Interviewer: The target is restriction endonuclease subunit S from Pseudomonadota, possibly just one domain of it: MPAEALCEAVIDCKNRTPPETADGHPVIRTPNVRDGKLVWIDLAFTDAASYEVWTARGRPKAGDVVITREAPFGEARVIPEQVYAPCLGQRMMMYQTAPGKLRADYLVYAIYSHRVQKRLFELAGGSTVGHIRVGDIRTLSIPHPMEVNEQERIASALNGISNGLKDAANTHKKLCSIKQGLMEDLLTGERRVTQLLAQAETQ

The starting binder is a nanobody: DVQLQASGGGSVQAGGSLRLSCVASQNLFSFESLGWYRQVPGSQRERVALIQYGLIGYAGSVEGRFTISRDNAKNSIYLQMNNLKPEDSAVYYCRAHNKNDYWGQGTQVTVSS

Where do they meet?

Designer: Mostly on target loops, around D23, W40 to L43, and Q82, with P26 and F45 on nearby strands. The nanobody uses mainly CDR2, helped by CDR3 and the framework. Numbering runs sequentially along each chain, not by an antibody scheme. Every structure and effect here is predicted, with no binding measurements involved. Each mutant is built on and compared with the template, the best design so far.

Interviewer: What happens with L to M at position 55 plus Y to P at 58?

Designer: In CDR2, L55 rests on target P26 and W40, while Y58 forms backbone-to-backbone hydrogen bonds with target W40 and D42. The mutant comes out behind in the prediction, with no reliable pose. Proline may disturb that backbone pairing, but the mutations cannot be judged separately.

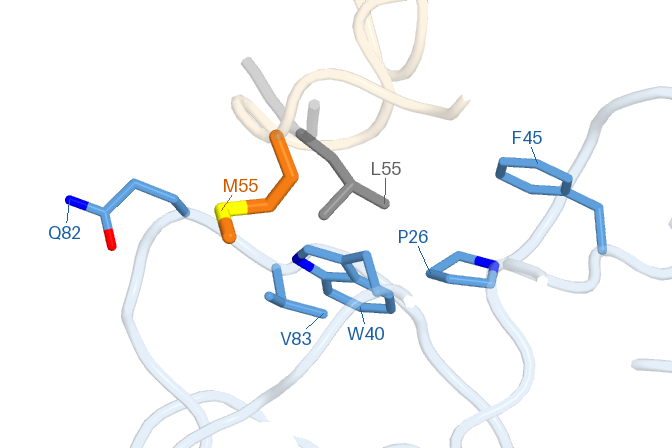
L to M at position 55 near target P26, W40, F45, Q82 and V83, with the old side chain gray, the new one orange and target residues blue. These views use one predicted model apiece and draw its polar contacts as dashes; the discussion ignores those that don't recur across predictions.

Interviewer: And H to K at position 97?

Designer: H97, in CDR3, lies against target D23. Lysine is predicted to destabilize the complex, and the binder's placement becomes uncertain. A positive charge near aspartate seems not to be enough.

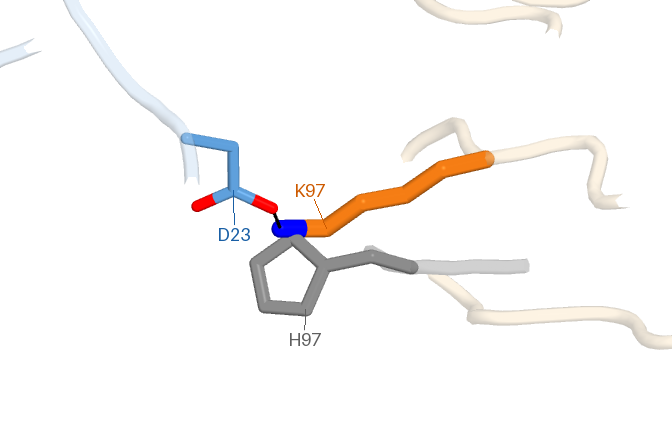
H to K at position 97, with target D23.

Interviewer: What about H to Y there?

Designer: This swaps the ring touching target D23 for a larger one. It comes out behind in the prediction, without a dependable pose. Histidine's compact, polar ring may fit better than either replacement.

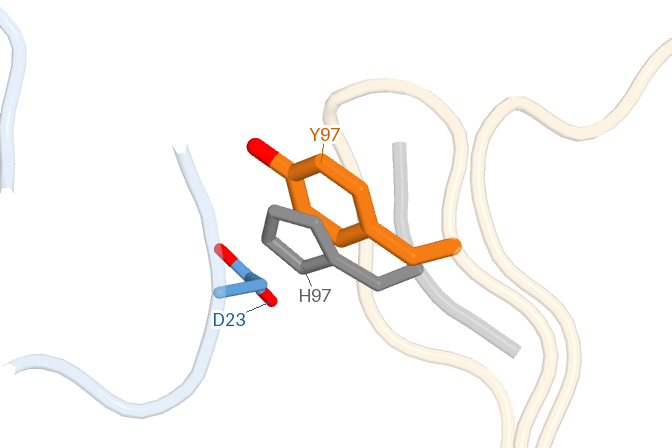
H to Y at position 97, with target D23.

Interviewer: How about G to A at position 54 with G to S at 57?

Designer: In CDR2, G54 has no steady target contact, and G57 only grazes target W40. The pair is predicted to stabilize the complex and becomes the template. A54 meets target Q82, while S57 nestles against target W40 and L43 and hydrogen-bonds to the W40 backbone. Binder Q52 loses its packing against target F45. The small side chains probably fill spare space, though neither can be credited alone.

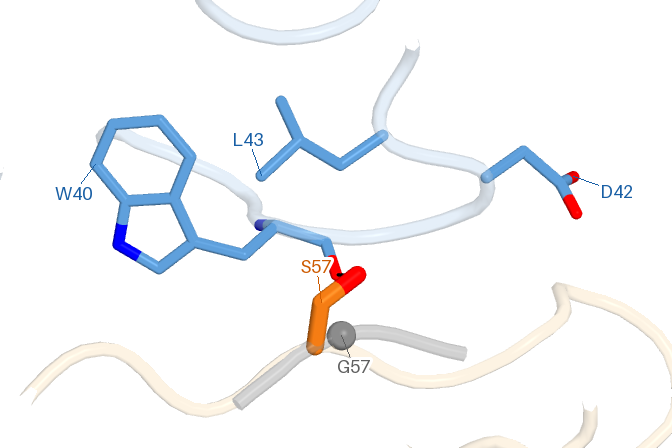
G to S at position 57, with target W40, D42 and L43.

Interviewer: What does L to S at position 50 do?

Designer: L50, in CDR2, presses against target F45. Serine comes out far behind in the prediction, with no trustworthy pose. A small polar group is presumably poor cover for a phenyl ring.

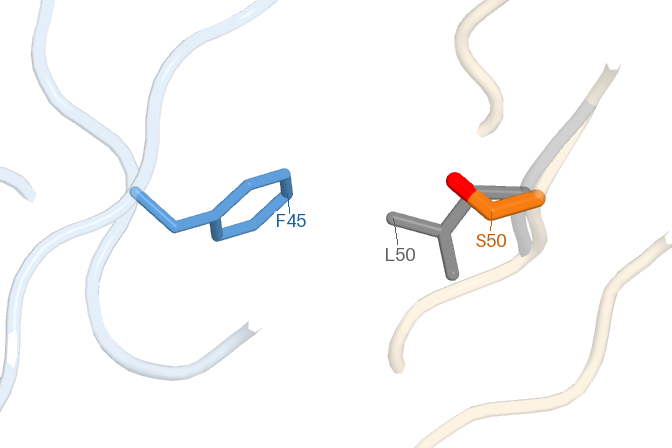
L to S at position 50, overlaid on the template's pose beside target F45.

Interviewer: And L to I at position 55?

Designer: L55 now touches target P26, W40 and L43. Isoleucine is predicted to destabilize the complex greatly, leaving the pose unresolved. It is similarly hydrophobic, so branching closer to the backbone may be the problem.

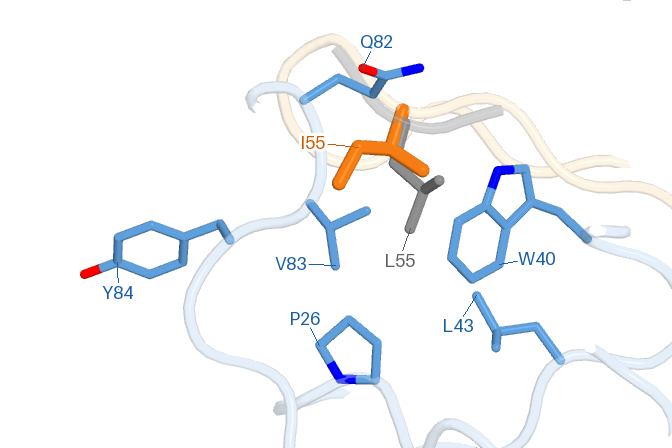
L to I at position 55, overlaid on the template's pose with target P26, W40, L43, Q82, V83 and Y84.

Interviewer: What about Y to R at position 58?

Designer: Y58 pairs with the backbone of target W40 and D42. In the prediction, arginine comes out far behind, and no clear pose emerges. It could make the same backbone bonds, so those contacts do not explain the loss.

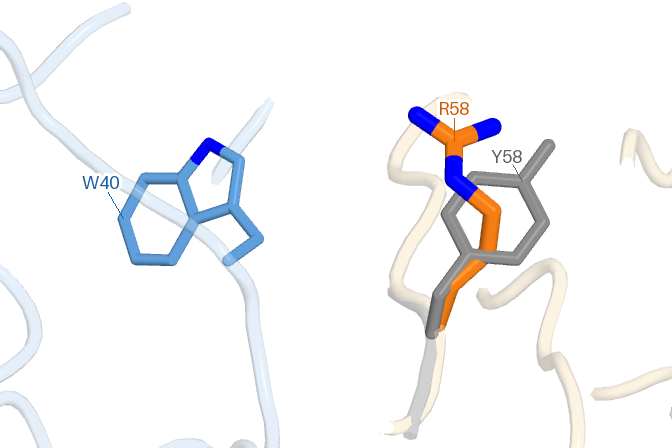
Y to R at position 58, overlaid on the template's pose beside target W40.

Interviewer: Suppose Y to R at position 58 comes with I to V at 56?

Designer: I56, also in CDR2, only brushes target W40, next to the backbone pairing of binder Y58. This mutant also comes out far behind in the prediction, its placement uncertain. Valine offers no evident rescue.

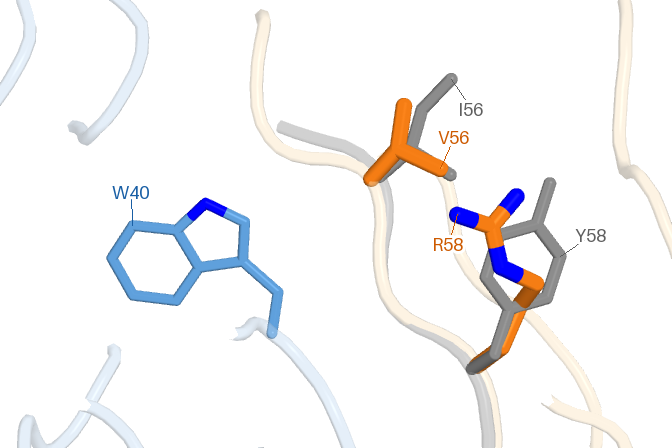
Y to R at position 58 and I to V at 56, overlaid on the template's pose beside target W40.

Interviewer: And L to V at position 34?

Designer: L34, in CDR1, has no steady contact with the target. Valine comes out ahead in the prediction and joins the template. It makes no steady contact either, and binder S57 loses its hydrogen bond to target W40. The contacts leave the gain unexplained; packing within the nanobody is one possibility.

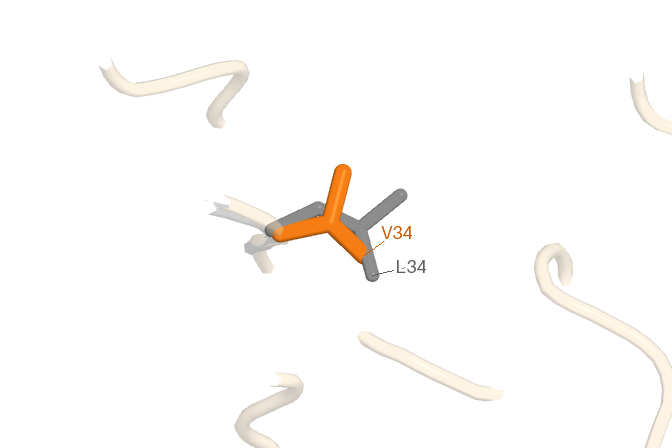
L to V at position 34, with no target residue close enough to draw.

Interviewer: How does A to G at position 59 fare?

Designer: A59, in CDR2, lightly touches target I41 and D42. Glycine is predicted to destabilize the complex severely, with no convincing pose. It may loosen the backbone between binder Y58 and G60, which both hydrogen-bond to target D42.

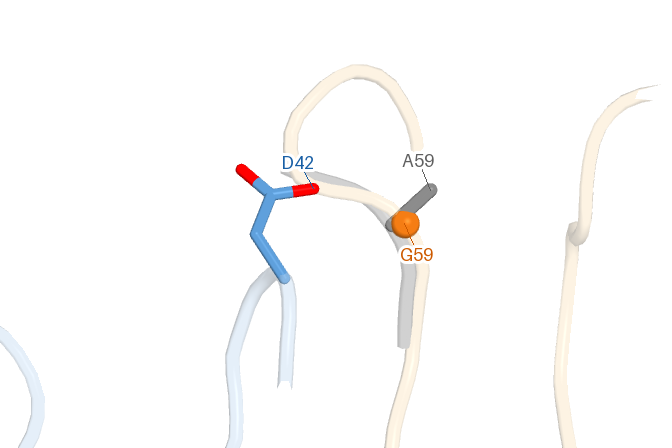
A to G at position 59, overlaid on the template's pose beside target D42.

Interviewer: What about L to V at position 50?

Designer: That shortens the side chain resting on target F45. The mutant comes out far behind in the prediction and cannot be placed reliably. Valine is hydrophobic but, like serine, may lack the reach.

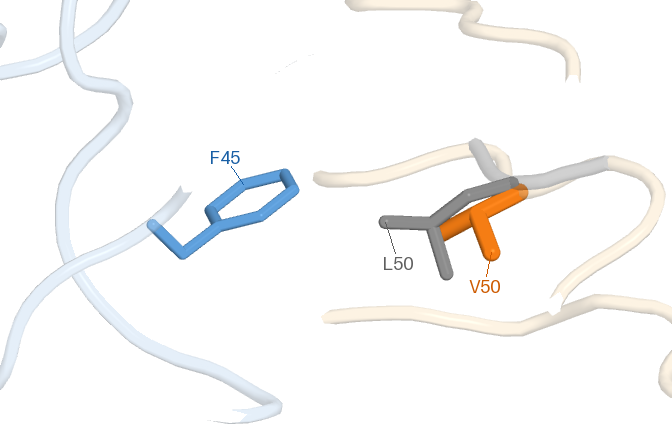
L to V at position 50, overlaid on the template's pose beside target F45.

Interviewer: And A to L at position 54?

Designer: A54 sits against target Q82. Leucine is predicted to destabilize the complex greatly. It still touches Q82, and binder S57 regains its bond to the target W40 backbone, so the contacts do not account for this. The extra bulk may be hard to accommodate.

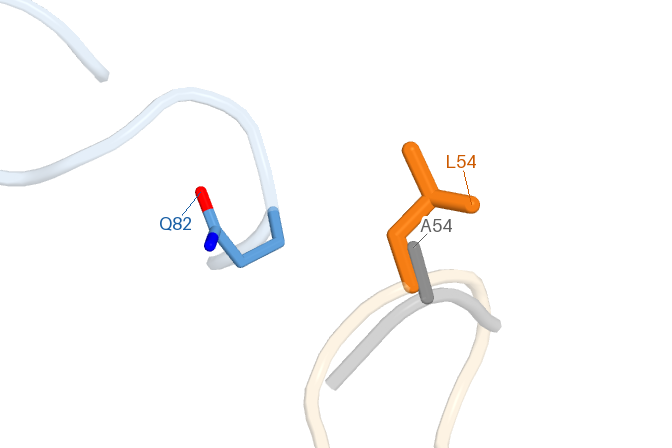
A to L at position 54, with target Q82.

Interviewer: What of L to F at position 50 with S to T at 57?

Designer: L50 touches target F45, and S57 touches target W40 and L43. Together the mutations come out behind in the prediction. Yet F50 keeps the contact with F45, and T57 packs against all three target residues while hydrogen-bonding to the W40 and L43 backbones. Binder S33 also gains a hydrogen bond to target D23. Added contacts do not guarantee a better design; perhaps the larger side chains crowd each other.

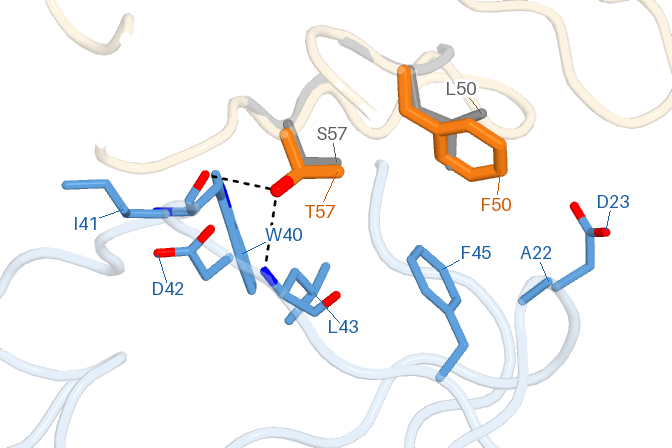
S to T at position 57 and L to F at 50, with target A22, D23, W40, I41, D42, L43 and F45.

Interviewer: And R to N at position 95?

Designer: R95, in CDR3, forms a salt bridge with target D23. Asparagine comes out far behind in the prediction, with no settled pose. Being shorter and neutral, it probably cannot replace that charge pairing.

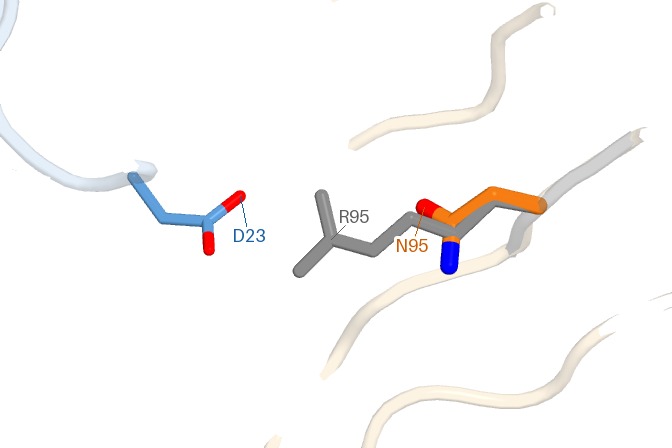
R to N at position 95, overlaid on the template's pose beside target D23.

Interviewer: How about Y to I at position 53 with H to N at 97?

Designer: Y53, in CDR2, leans on target Y84, and H97 on target D23. The pair is predicted to destabilize the complex sharply, and the pose is uncertain. Losing either ring could be responsible.

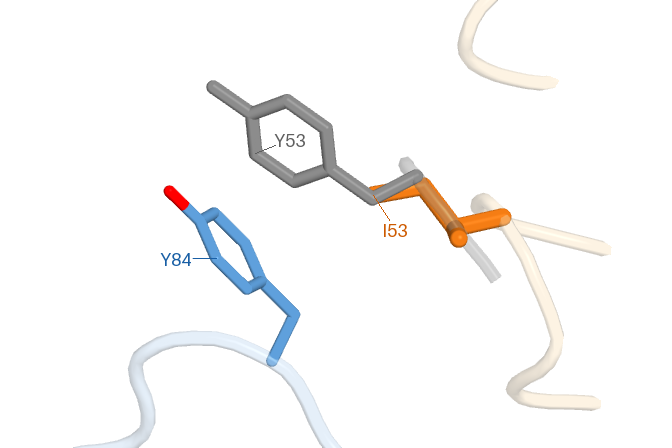
Y to I at position 53, with target Y84.

Interviewer: What does Q to Y at position 52 do?

Designer: In this template, Q52 of CDR2 hydrogen-bonds to the target G24 backbone and again touches target F45. Tyrosine comes out far ahead in the prediction and is carried forward. It keeps both contacts and adds target P26, while binder S57 gains bonds to the target W40 and L43 backbones. Binder R47 and Y53 lose their packing against target F45 and Y84 respectively, and binder Y58 loses its backbone bond to target W40. The ring likely covers the hydrophobic patch better without giving up the hydrogen bond.

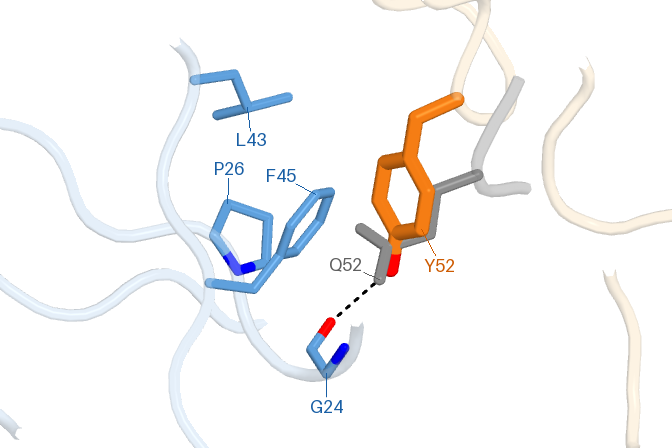
Q to Y at position 52, with target G24, P26, L43 and F45.

Interviewer: And I to K at position 56?

Designer: I56 just skims target W40. Lysine is predicted to destabilize the complex. It skims W40 too, while binder Y52 and Y53 pick up target Y84, and binder L55 picks up target L43. These contacts give no clear reason for the loss.

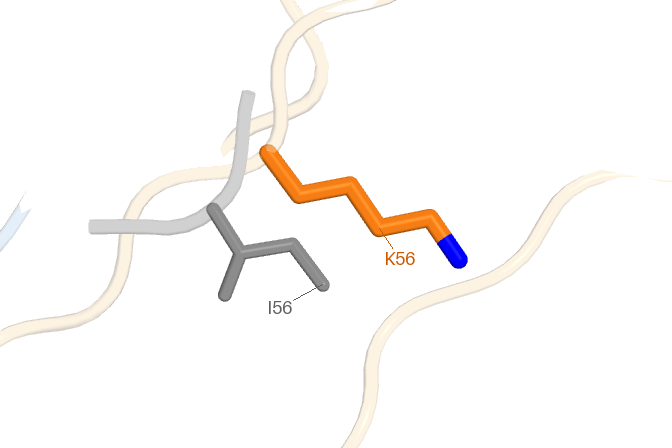
I to K at position 56, with no target residue close enough to draw.

Interviewer: What about L to I at position 50?

Designer: L50 still rests on target F45. Isoleucine comes out behind in the prediction, although it keeps that contact and binder L55 gains one with target Q82. Leucine's particular size and shape seem to fit best.

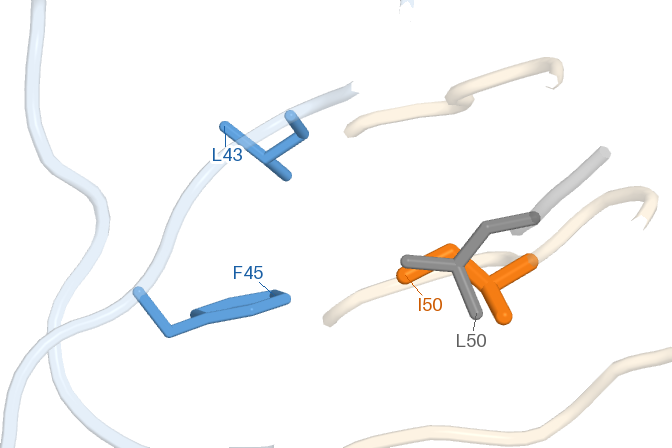
L to I at position 50, with target L43 and F45.

Interviewer: Which design is best overall?

Designer: The one carrying V34, Y52, A54 and S57, which comes out far ahead of the start in the prediction, with a confidently modelled interface: DVQLQASGGGSVQAGGSLRLSCVASQNLFSFESVGWYRQVPGSQRERVALIYYALISYAGSVEGRFTISRDNAKNSIYLQMNNLKPEDSAVYYCRAHNKNDYWGQGTQVTVSS

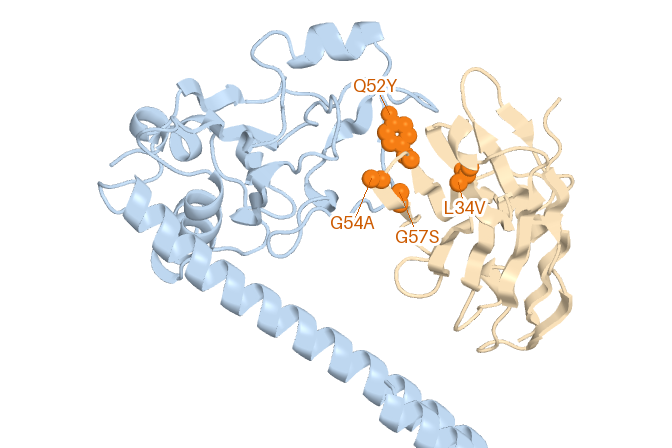
The whole final complex, with the target pale blue, the binder pale orange and side chains that differ from the start as orange spheres.

Interviewer: So what does this target want from a binder?

Designer: The predictions favor a closely fitted CDR2 over target P26, W40 and F45, with leucines at binder positions 50 and 55 and a hydrogen-bonding aromatic, tyrosine, at 52. They favor small residues at 54 and 57, alanine and serine, supported only as a pair. Valine is preferred at 34, without steady target contact.

Around that core, the backbones of binder Y58 and G60 bond to target D42, and binder R47 bonds to the target L43 backbone. Binder E63 forms a salt bridge with target R34, though no mutant tests these framework contacts. Target D23 is best served by positive R95 and compact H97, with the like charges of binder E32 and D101 nearby left untested.

The predictions argue against shortening or rebranching leucine 50, rebranching leucine 55, bulk at 54, lysine at 56, arginine at 58, glycine at 59, and losing R95 or H97. Fit appears to matter more than simply adding contacts.